User: A tryptophan on a helix stands out in this site on the toxin YoeB. How does my nanobody sit against it?

Target: MRISFTSHAWGDYTYWAESDRKMVKRINKLIDDTMRDPFKGIGKPEPLKGDLSGYWSRRIDDTHRLVYKPTDDELIIVQARYHY

Starting nanobody: EVQLVESGGGVVQPGGSLRLSCAASGFKVSDAVMYWYRQAAGIERELIAAILVSGGTAYVDSVKGRFTISRDNSENTMYLQMNSLRAEDTGLYYCATILQLGGSPYERYWGQGTLVTVSS

Predicted structure:
């Protein structure tokens, strides 16, 4: 399964990579675990509802979430900063 | 000792291709997320590509479809294949990683950079 970032998610990721080495390492760990199993693992993965149906969330910390959509061929990261 | 050494930069015409290498020592590239940054004159460094431990890759929009990040674990080397080069791709290209060694804080490590010049 391949990984892709939306333009928004890339901005979030770049922000962390430049401003907080510990946070970007946490986010990388979450992404790698999500590639292993999109539905189980670290960060309390949960499916989202409503307008975000089909997307999943994992906790980065109390404030920030990793939001993603697993598909047959790729893991799409749509957000890695703030709450949805 | 962690070292990153870039090579493969040079002068190329618009539309041309280059392959950059980042030879790593002091850690295994298979165990770390690796990054390419570029810096044009008078501009802050820009993260342009990442390869995660899982092998997942990500790119800034301006290079998507033209650049490909990869690694060779047996040579402990990361690569950036740059195709369809444009004048705005001119800059100093750095590889980087973030590691926590021996209980120390997370540290960012940079190579020295390799210059890419795209000119007619």
């Amino acid at each position: 399964m391949r990984i892709s970032f939306t333009s928004h998610a890339w901005g979030d990721y770049t922000y962390w990579a430049e401003s907080d080495r510990k946070m970007v390492k946490r986010i990388n760990k979450l992404i790698d675990d999500t590639m292993r199993d999109p539905f189980k693992g670290i960060g309390k993965p949960e499916p989202l509802k409503g307008d975000l149906s089909g997307y999943w969330s994992r906790r980065i910390d109390d404030t920030h979430r990793l939001v993603y959509k697993p598909t047959d061929d790729e893991l799409i990261i749509v957000q890695a900063r703030y709450h949805y | 000792e962690v070292q990153l050494v870039e090579s493969g930069g040079g002068v190329v015409q618009p539309g041309g291709s280059l392959r950059l290498s980042c030879a790593a020592s002091g850690f295994k590239v298979s165990d770390a997320v690796m990054y390419w940054y570029r810096q044009a004159a008078g501009i802050e460094r820009e993260l342009i590509a990442a390869i995660l431990v899982s092998g997942g890759t990500a790119y800034v929009d301006s290079v998507k479809g033209r650049f490909t990040i990869s690694r060779d674990n047996s040579e402990n080397t990361m690569y950036l294949q740059m195709n369809s080069l444009r004048a705005e791709d001119t800059g100093l290209y750095y590889c980087a990683t973030i590691l926590q060694l021996g209980g120390s804080p997370y540290e960012r490590y940079w190579g020295q950079g390799t210059l890419v010049t795209v000119s007619s």

Model: That tryptophan, target W10, lies against binder framework residues L47 and V60. The binder's CDR loops meet a helical stretch bearing target R21, K25, N28 and D32. Every structure here is computed, and every statement about binding rests on a prediction for the interface, not a measurement. Numbering is sequential along each chain and follows no antibody scheme.

User: Compare each variant with the incumbent, the best design so far. What does S54K in CDR2 do?

Model: Predicted affinity falls sharply. Binder S54 rests against target D32 and hydrogen bonds to it through both side chain and backbone. Lysine might seem a natural partner for an aspartate, but the variant has no reliable placement on the target, so no salt bridge can be assumed.

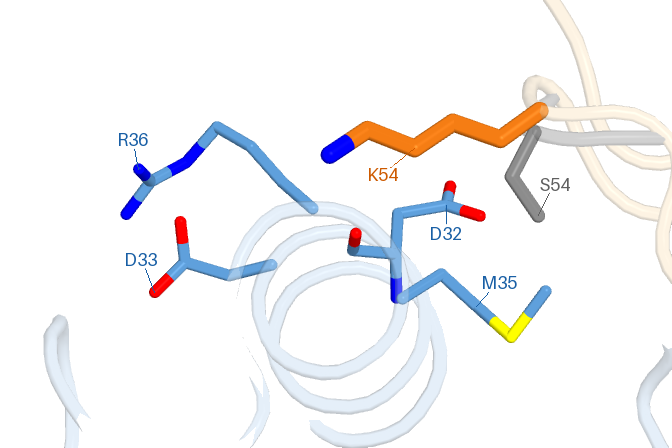
S54K overlaid on the incumbent's pose near target D32 and M35, with the old side chain gray, the new one orange and target residues blue. Dashes in these pictures mark polar contacts in a single prediction; the text goes by what most predictions agree on, which may be fewer bonds.

User: What about Y106R in CDR3?

Model: It scores far below the incumbent. Binder Y106 lies along target K22 and K25 and makes a backbone hydrogen bond to target R21. The arginine variant's position is uncertain, but adding positive charge beside these basic residues plausibly causes repulsion.

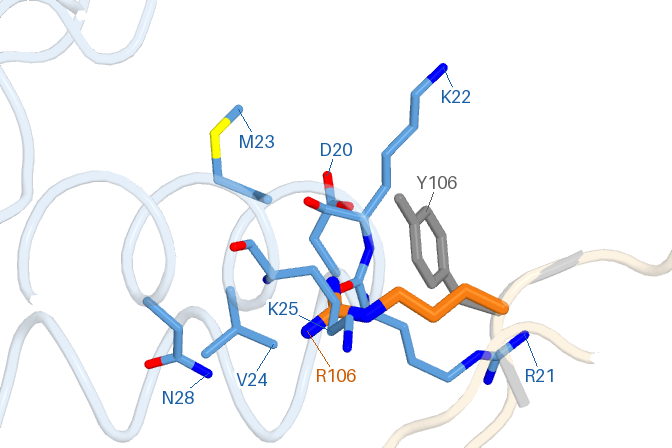
Y106R superimposed on the incumbent's pose, beside target R21, K22 and K25.

User: And R108Q, in the same loop?

Model: This edit is expected to reduce affinity. Glutamine still touches target R21 but lacks the arginine's hydrogen bond to the backbone of target A17. Hydrogen bonds from binder Y37 to target E18 and from binder Y106 to target R21 also disappear, suggesting that the shorter side chain unsettles its surroundings.

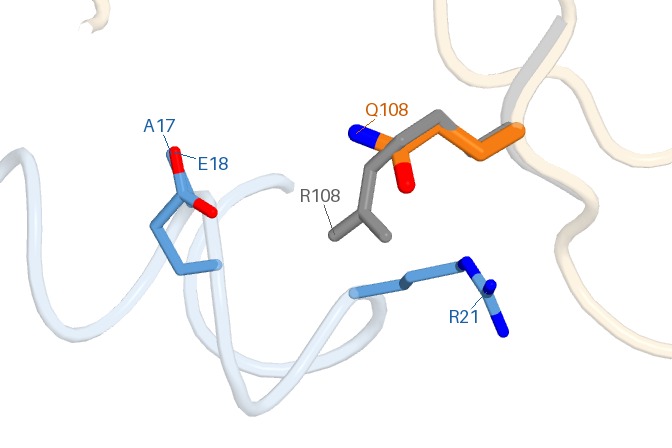
R108Q with target A17, E18 and R21.

User: How does Y59P in CDR2 fare?

Model: It is predicted to destabilize the complex severely. Binder Y59 only grazes target W10, so that contact hardly explains why the variant has no dependable binding position. Proline restricts the backbone and removes its amide hydrogen, which may disturb neighbouring binder A58 and V60, the partners of target F5 and W10.

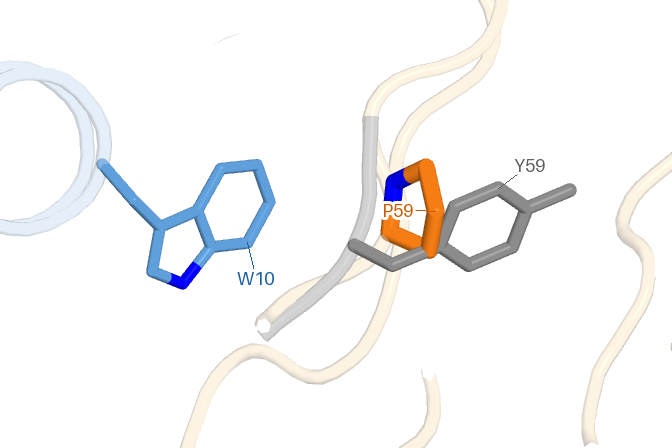
Y59P laid over the incumbent's pose, near target W10.

User: What happens with V33I in CDR1?

Model: The variant is much less likely to bind, by the model. Binder V33 sits against target N28, and with isoleucine the complex is no longer placed with confidence. Only a methylene group is added, so there may be little room for extra hydrocarbon beside this polar residue.

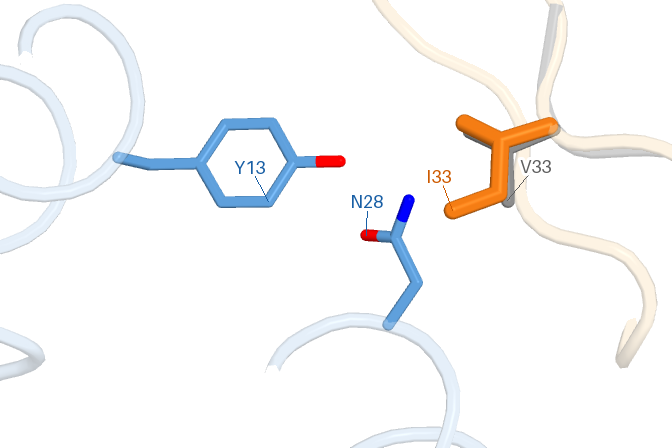
V33I overlaid on the incumbent's pose, with target Y13 and N28.

User: Back in CDR2, what does S54N give?

Model: A large drop in predicted affinity. Asparagine can form hydrogen bonds, but no trustworthy arrangement emerges to show it replacing serine's bonds to target D32. Its flat amide may fit poorly where the hydroxyl sits.

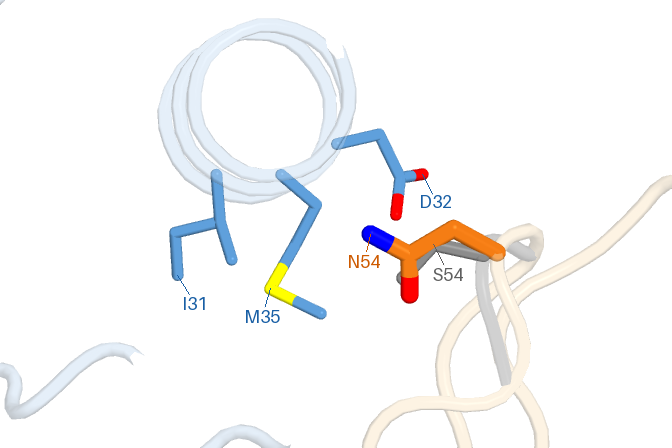
S54N set on the incumbent's pose, near target I31, D32 and M35.

User: How about Y106K?

Model: Lysine is expected to reduce affinity greatly. The ring that lies against target K22 and K25 is gone, and the new contacts cannot be read reliably. The agreement with arginine strengthens the inference that this basic patch disfavors a positive side chain at binder position 106.

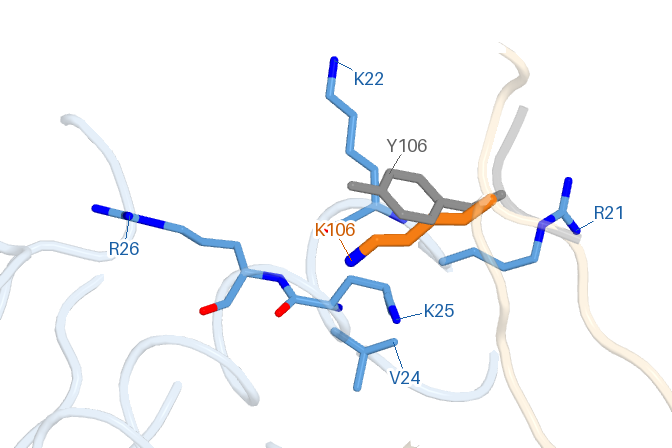
Y106K superimposed on the incumbent's pose, with target R21, K22 and K25.

User: Where does S54T land?

Model: Far below the incumbent. Threonine keeps serine's backbone and side-chain hydrogen bonds to target D32, along with the packing, so the contacts do not explain the result. Its branch next to the backbone might strain the loop, but that is conjecture.

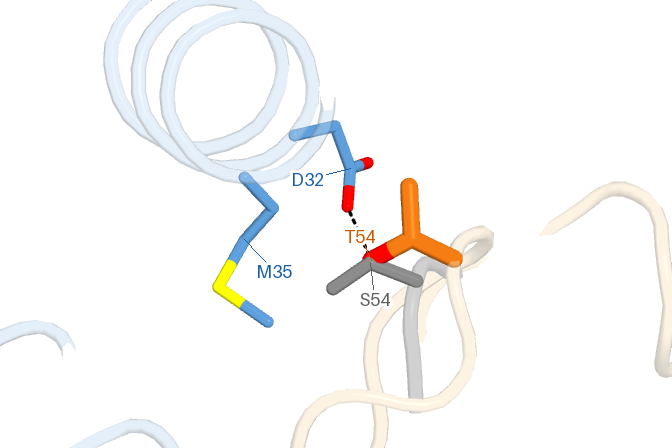
S54T beside target D32 and M35.

User: What does S104G in CDR3 do?

Model: Predicted affinity rises, and S104G is carried forward in a new incumbent. Neither serine nor glycine keeps a steady contact with the target, so no direct interaction accounts for the gain. Glycine allows more backbone angles, which could help CDR3 adopt a suitable shape.

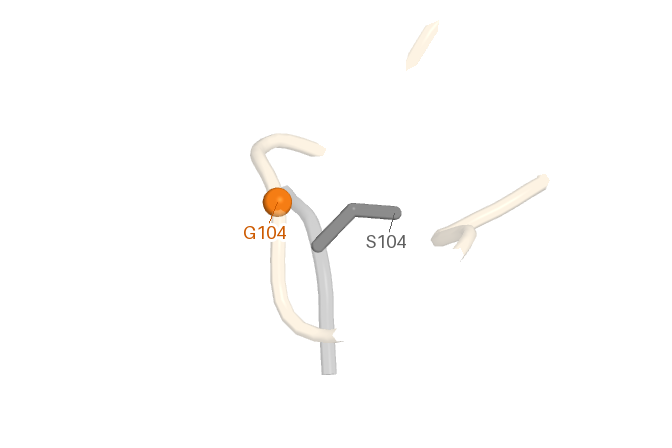
S104G, with no target residue near enough to draw.

User: And Y106Q on that background?

Model: It scores below the incumbent. Glutamine retains the backbone hydrogen bond to target R21 and still touches target K25, but loses tyrosine's packing against target R21 and K22. A broad ring probably covers the hydrocarbon stems of these long side chains better than a slender amide.

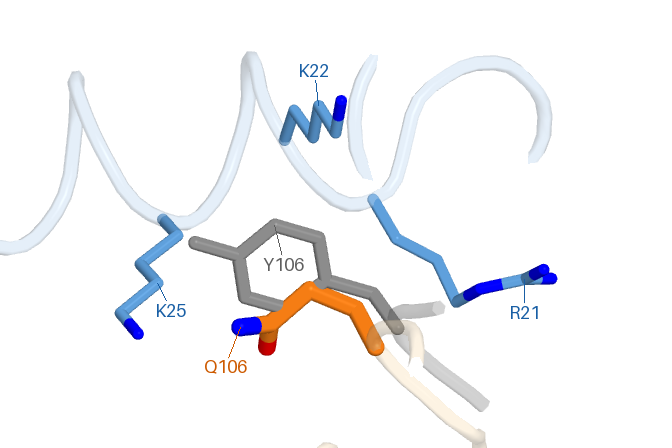
Y106Q among target R21, K22 and K25.

User: What is the effect of L52Y in CDR2?

Model: By the model, binding becomes far less likely. Binder L52 nestles against target I31 and D32, whereas the tyrosine variant finds no convincing fit. A compact aliphatic side chain suits a neighbour like isoleucine, and the longer, rigid phenol may crowd it.

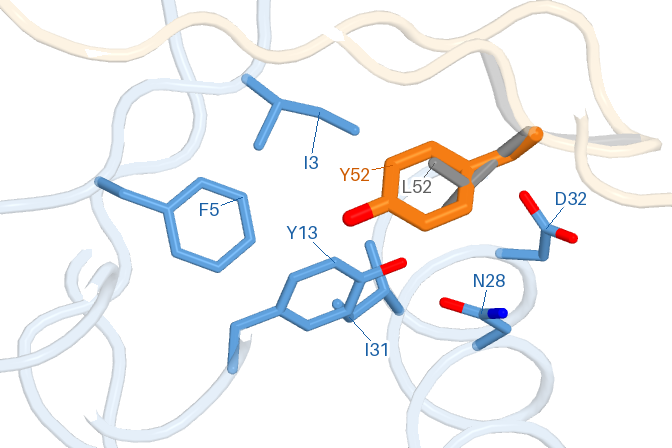
L52Y overlaid on the incumbent's pose, near target I3, F5, I31 and D32.

User: And next door, V53Y?

Model: It is predicted to destabilize the complex. Valine only brushes target D32, while tyrosine packs against it, makes a backbone hydrogen bond to it and also hydrogen bonds to target K25. These added contacts leave the decline unexplained; fitting the ring or stripping water from charged groups may cost more than they return.

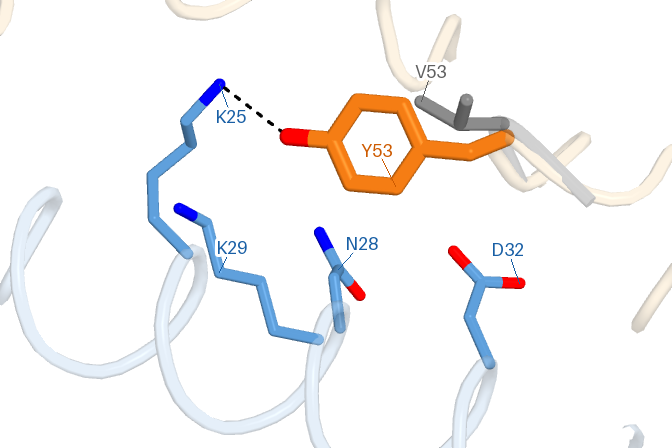
V53Y with target K25, N28, K29 and D32.

User: How does R108W compare?

Model: Predicted affinity falls. Tryptophan keeps the hydrogen bond to the backbone of target A17, packs against target A17 and R21, and removes a positive charge close to R21. That all looks favorable, so the contacts offer no clear cause. Since glutamine also scores lower, arginine's combination of reach and flexibility may matter.

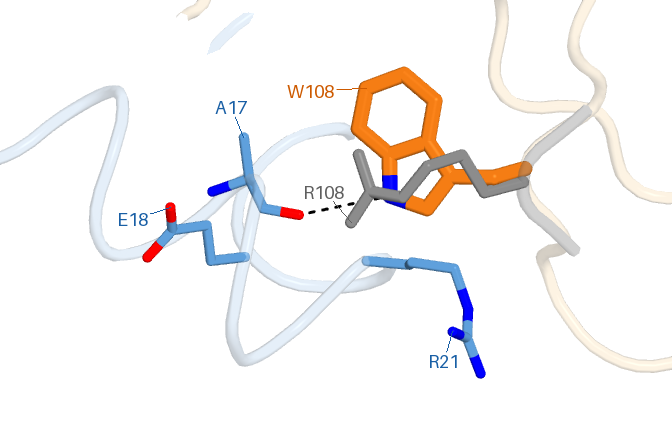
R108W beside target A17, E18 and R21.

User: What about A32D in CDR1?

Model: This edit is expected to enhance affinity, and it joins S104G in the incumbent. Alanine has no lasting target contact, but the new binder D32, distinct from target D32, forms a salt bridge with target K25. Binder I98 also gains a backbone hydrogen bond to that lysine, although binder Y106 loses its packing against target R21. The negative charge plausibly holds the lysine where both loops can engage it.

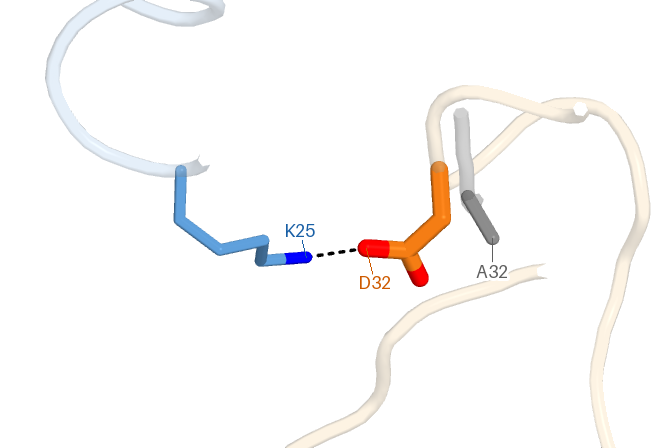
Binder edit A32D with target K25.

User: What does S54M do?

Model: It scores about level with the incumbent, which keeps serine. Methionine loses the side-chain hydrogen bond to target D32 but preserves the backbone bond and packing. Elsewhere, binder A58 gains contact with target W10, and binder L52 loses contact with target I3. On this background, then, neither small size nor a hydroxyl seems essential; an unbranched, uncharged chain may simply adapt to the space.

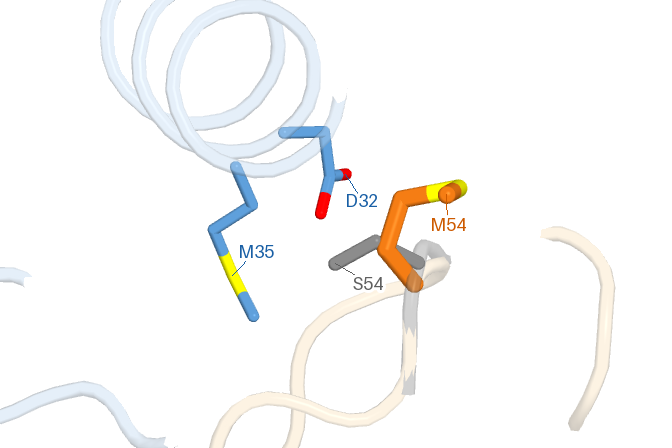
S54M near target D32 and M35.

User: And D32Y in the binder's CDR1?

Model: Predicted affinity drops steeply. Tyrosine gives up the salt bridge with target K25 and finds no steady partner. Binder I98 loses its backbone hydrogen bond and packing with that lysine, and binder R108 stops packing against target R21. This supports the idea that the aspartate organizes nearby contacts.

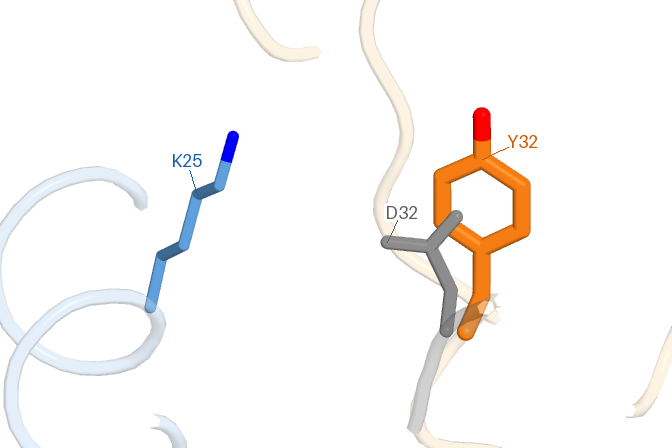
Binder edit D32Y with target K25.

User: How does V33T fare?

Model: It is predicted to stabilize the complex, and the incumbent takes it on. Threonine keeps valine's packing against target N28 and adds a hydrogen bond to it. With nearly the same shape as valine, it probably satisfies the amide without the extra bulk of isoleucine.

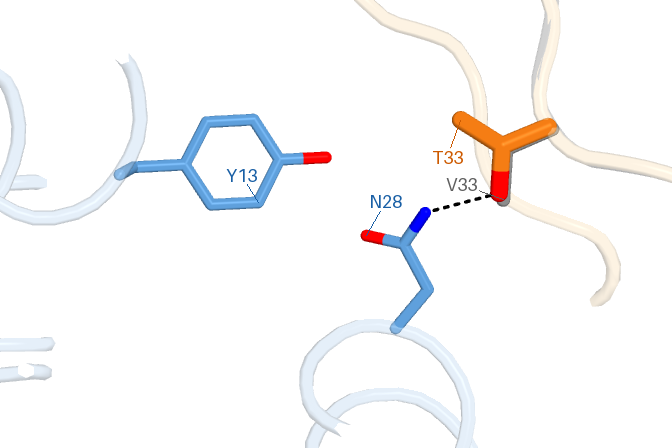
V33T beside target Y13 and N28.

User: What happens with Y106F?

Model: Predicted affinity is essentially unchanged, so tyrosine stays. Phenylalanine makes the same backbone hydrogen bond to target R21 and lies against target K22 and K25 just as tyrosine does. The ring appears to matter more than its hydroxyl.

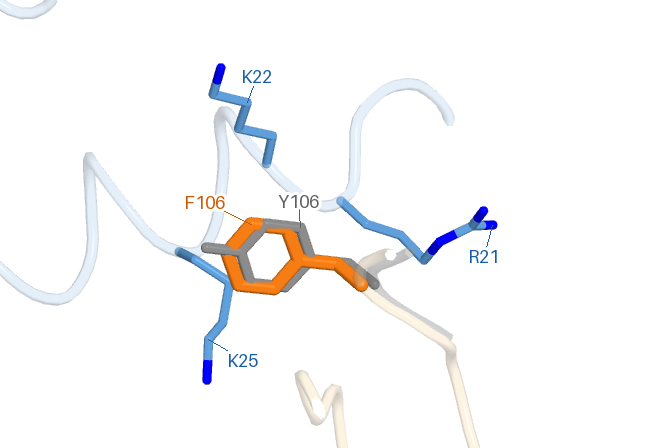
Y106F with target R21, K22 and K25.

User: Which design is best overall?

Model: The one carrying A32D/V33T/S104G, which scores far above the start and has a confidently predicted interface.

Final nanobody: EVQLVESGGGVVQPGGSLRLSCAASGFKVSDDTMYWYRQAAGIERELIAAILVSGGTAYVDSVKGRFTISRDNSENTMYLQMNSLRAEDTGLYYCATILQLGGGPYERYWGQGTLVTVSS

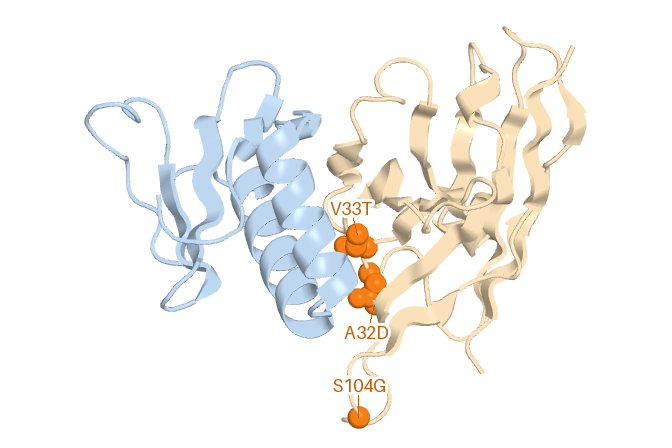
The whole final complex, with the target pale blue, the binder pale orange and side chains that differ from the start as orange spheres.

User: So what does this target want from a binder?

Model: The predictions favor an aspartate at binder position 32 to pair with target K25, threonine at 33 to hydrogen bond with target N28, and an aromatic ring at 106 across target K22 and K25. They also favor leucine at 52 against target I3 and I31, serine or methionine at 54 beside target D32, arginine at 108 reaching the backbone of target A17, and glycine at 104, which has no steady contact.

The rest of the modelled interface comes from positions these variants leave untested. Binder Y35 hydrogen bonds to target Y13 and N28, and binder I98 lies against target R21 and K25. Binder L47, A58 and V60 cover the aromatic patch of target F5, W10 and Y13, while binder D61 and K64 hydrogen bond to target S7 and the F5 backbone.

On the binder, the predictions argue against positive charge at 106, tyrosine at 32, 52 or 53, isoleucine at 33, proline at 59, and lysine, asparagine or threonine at 54. They reward matched charge and shape more consistently than added contacts alone.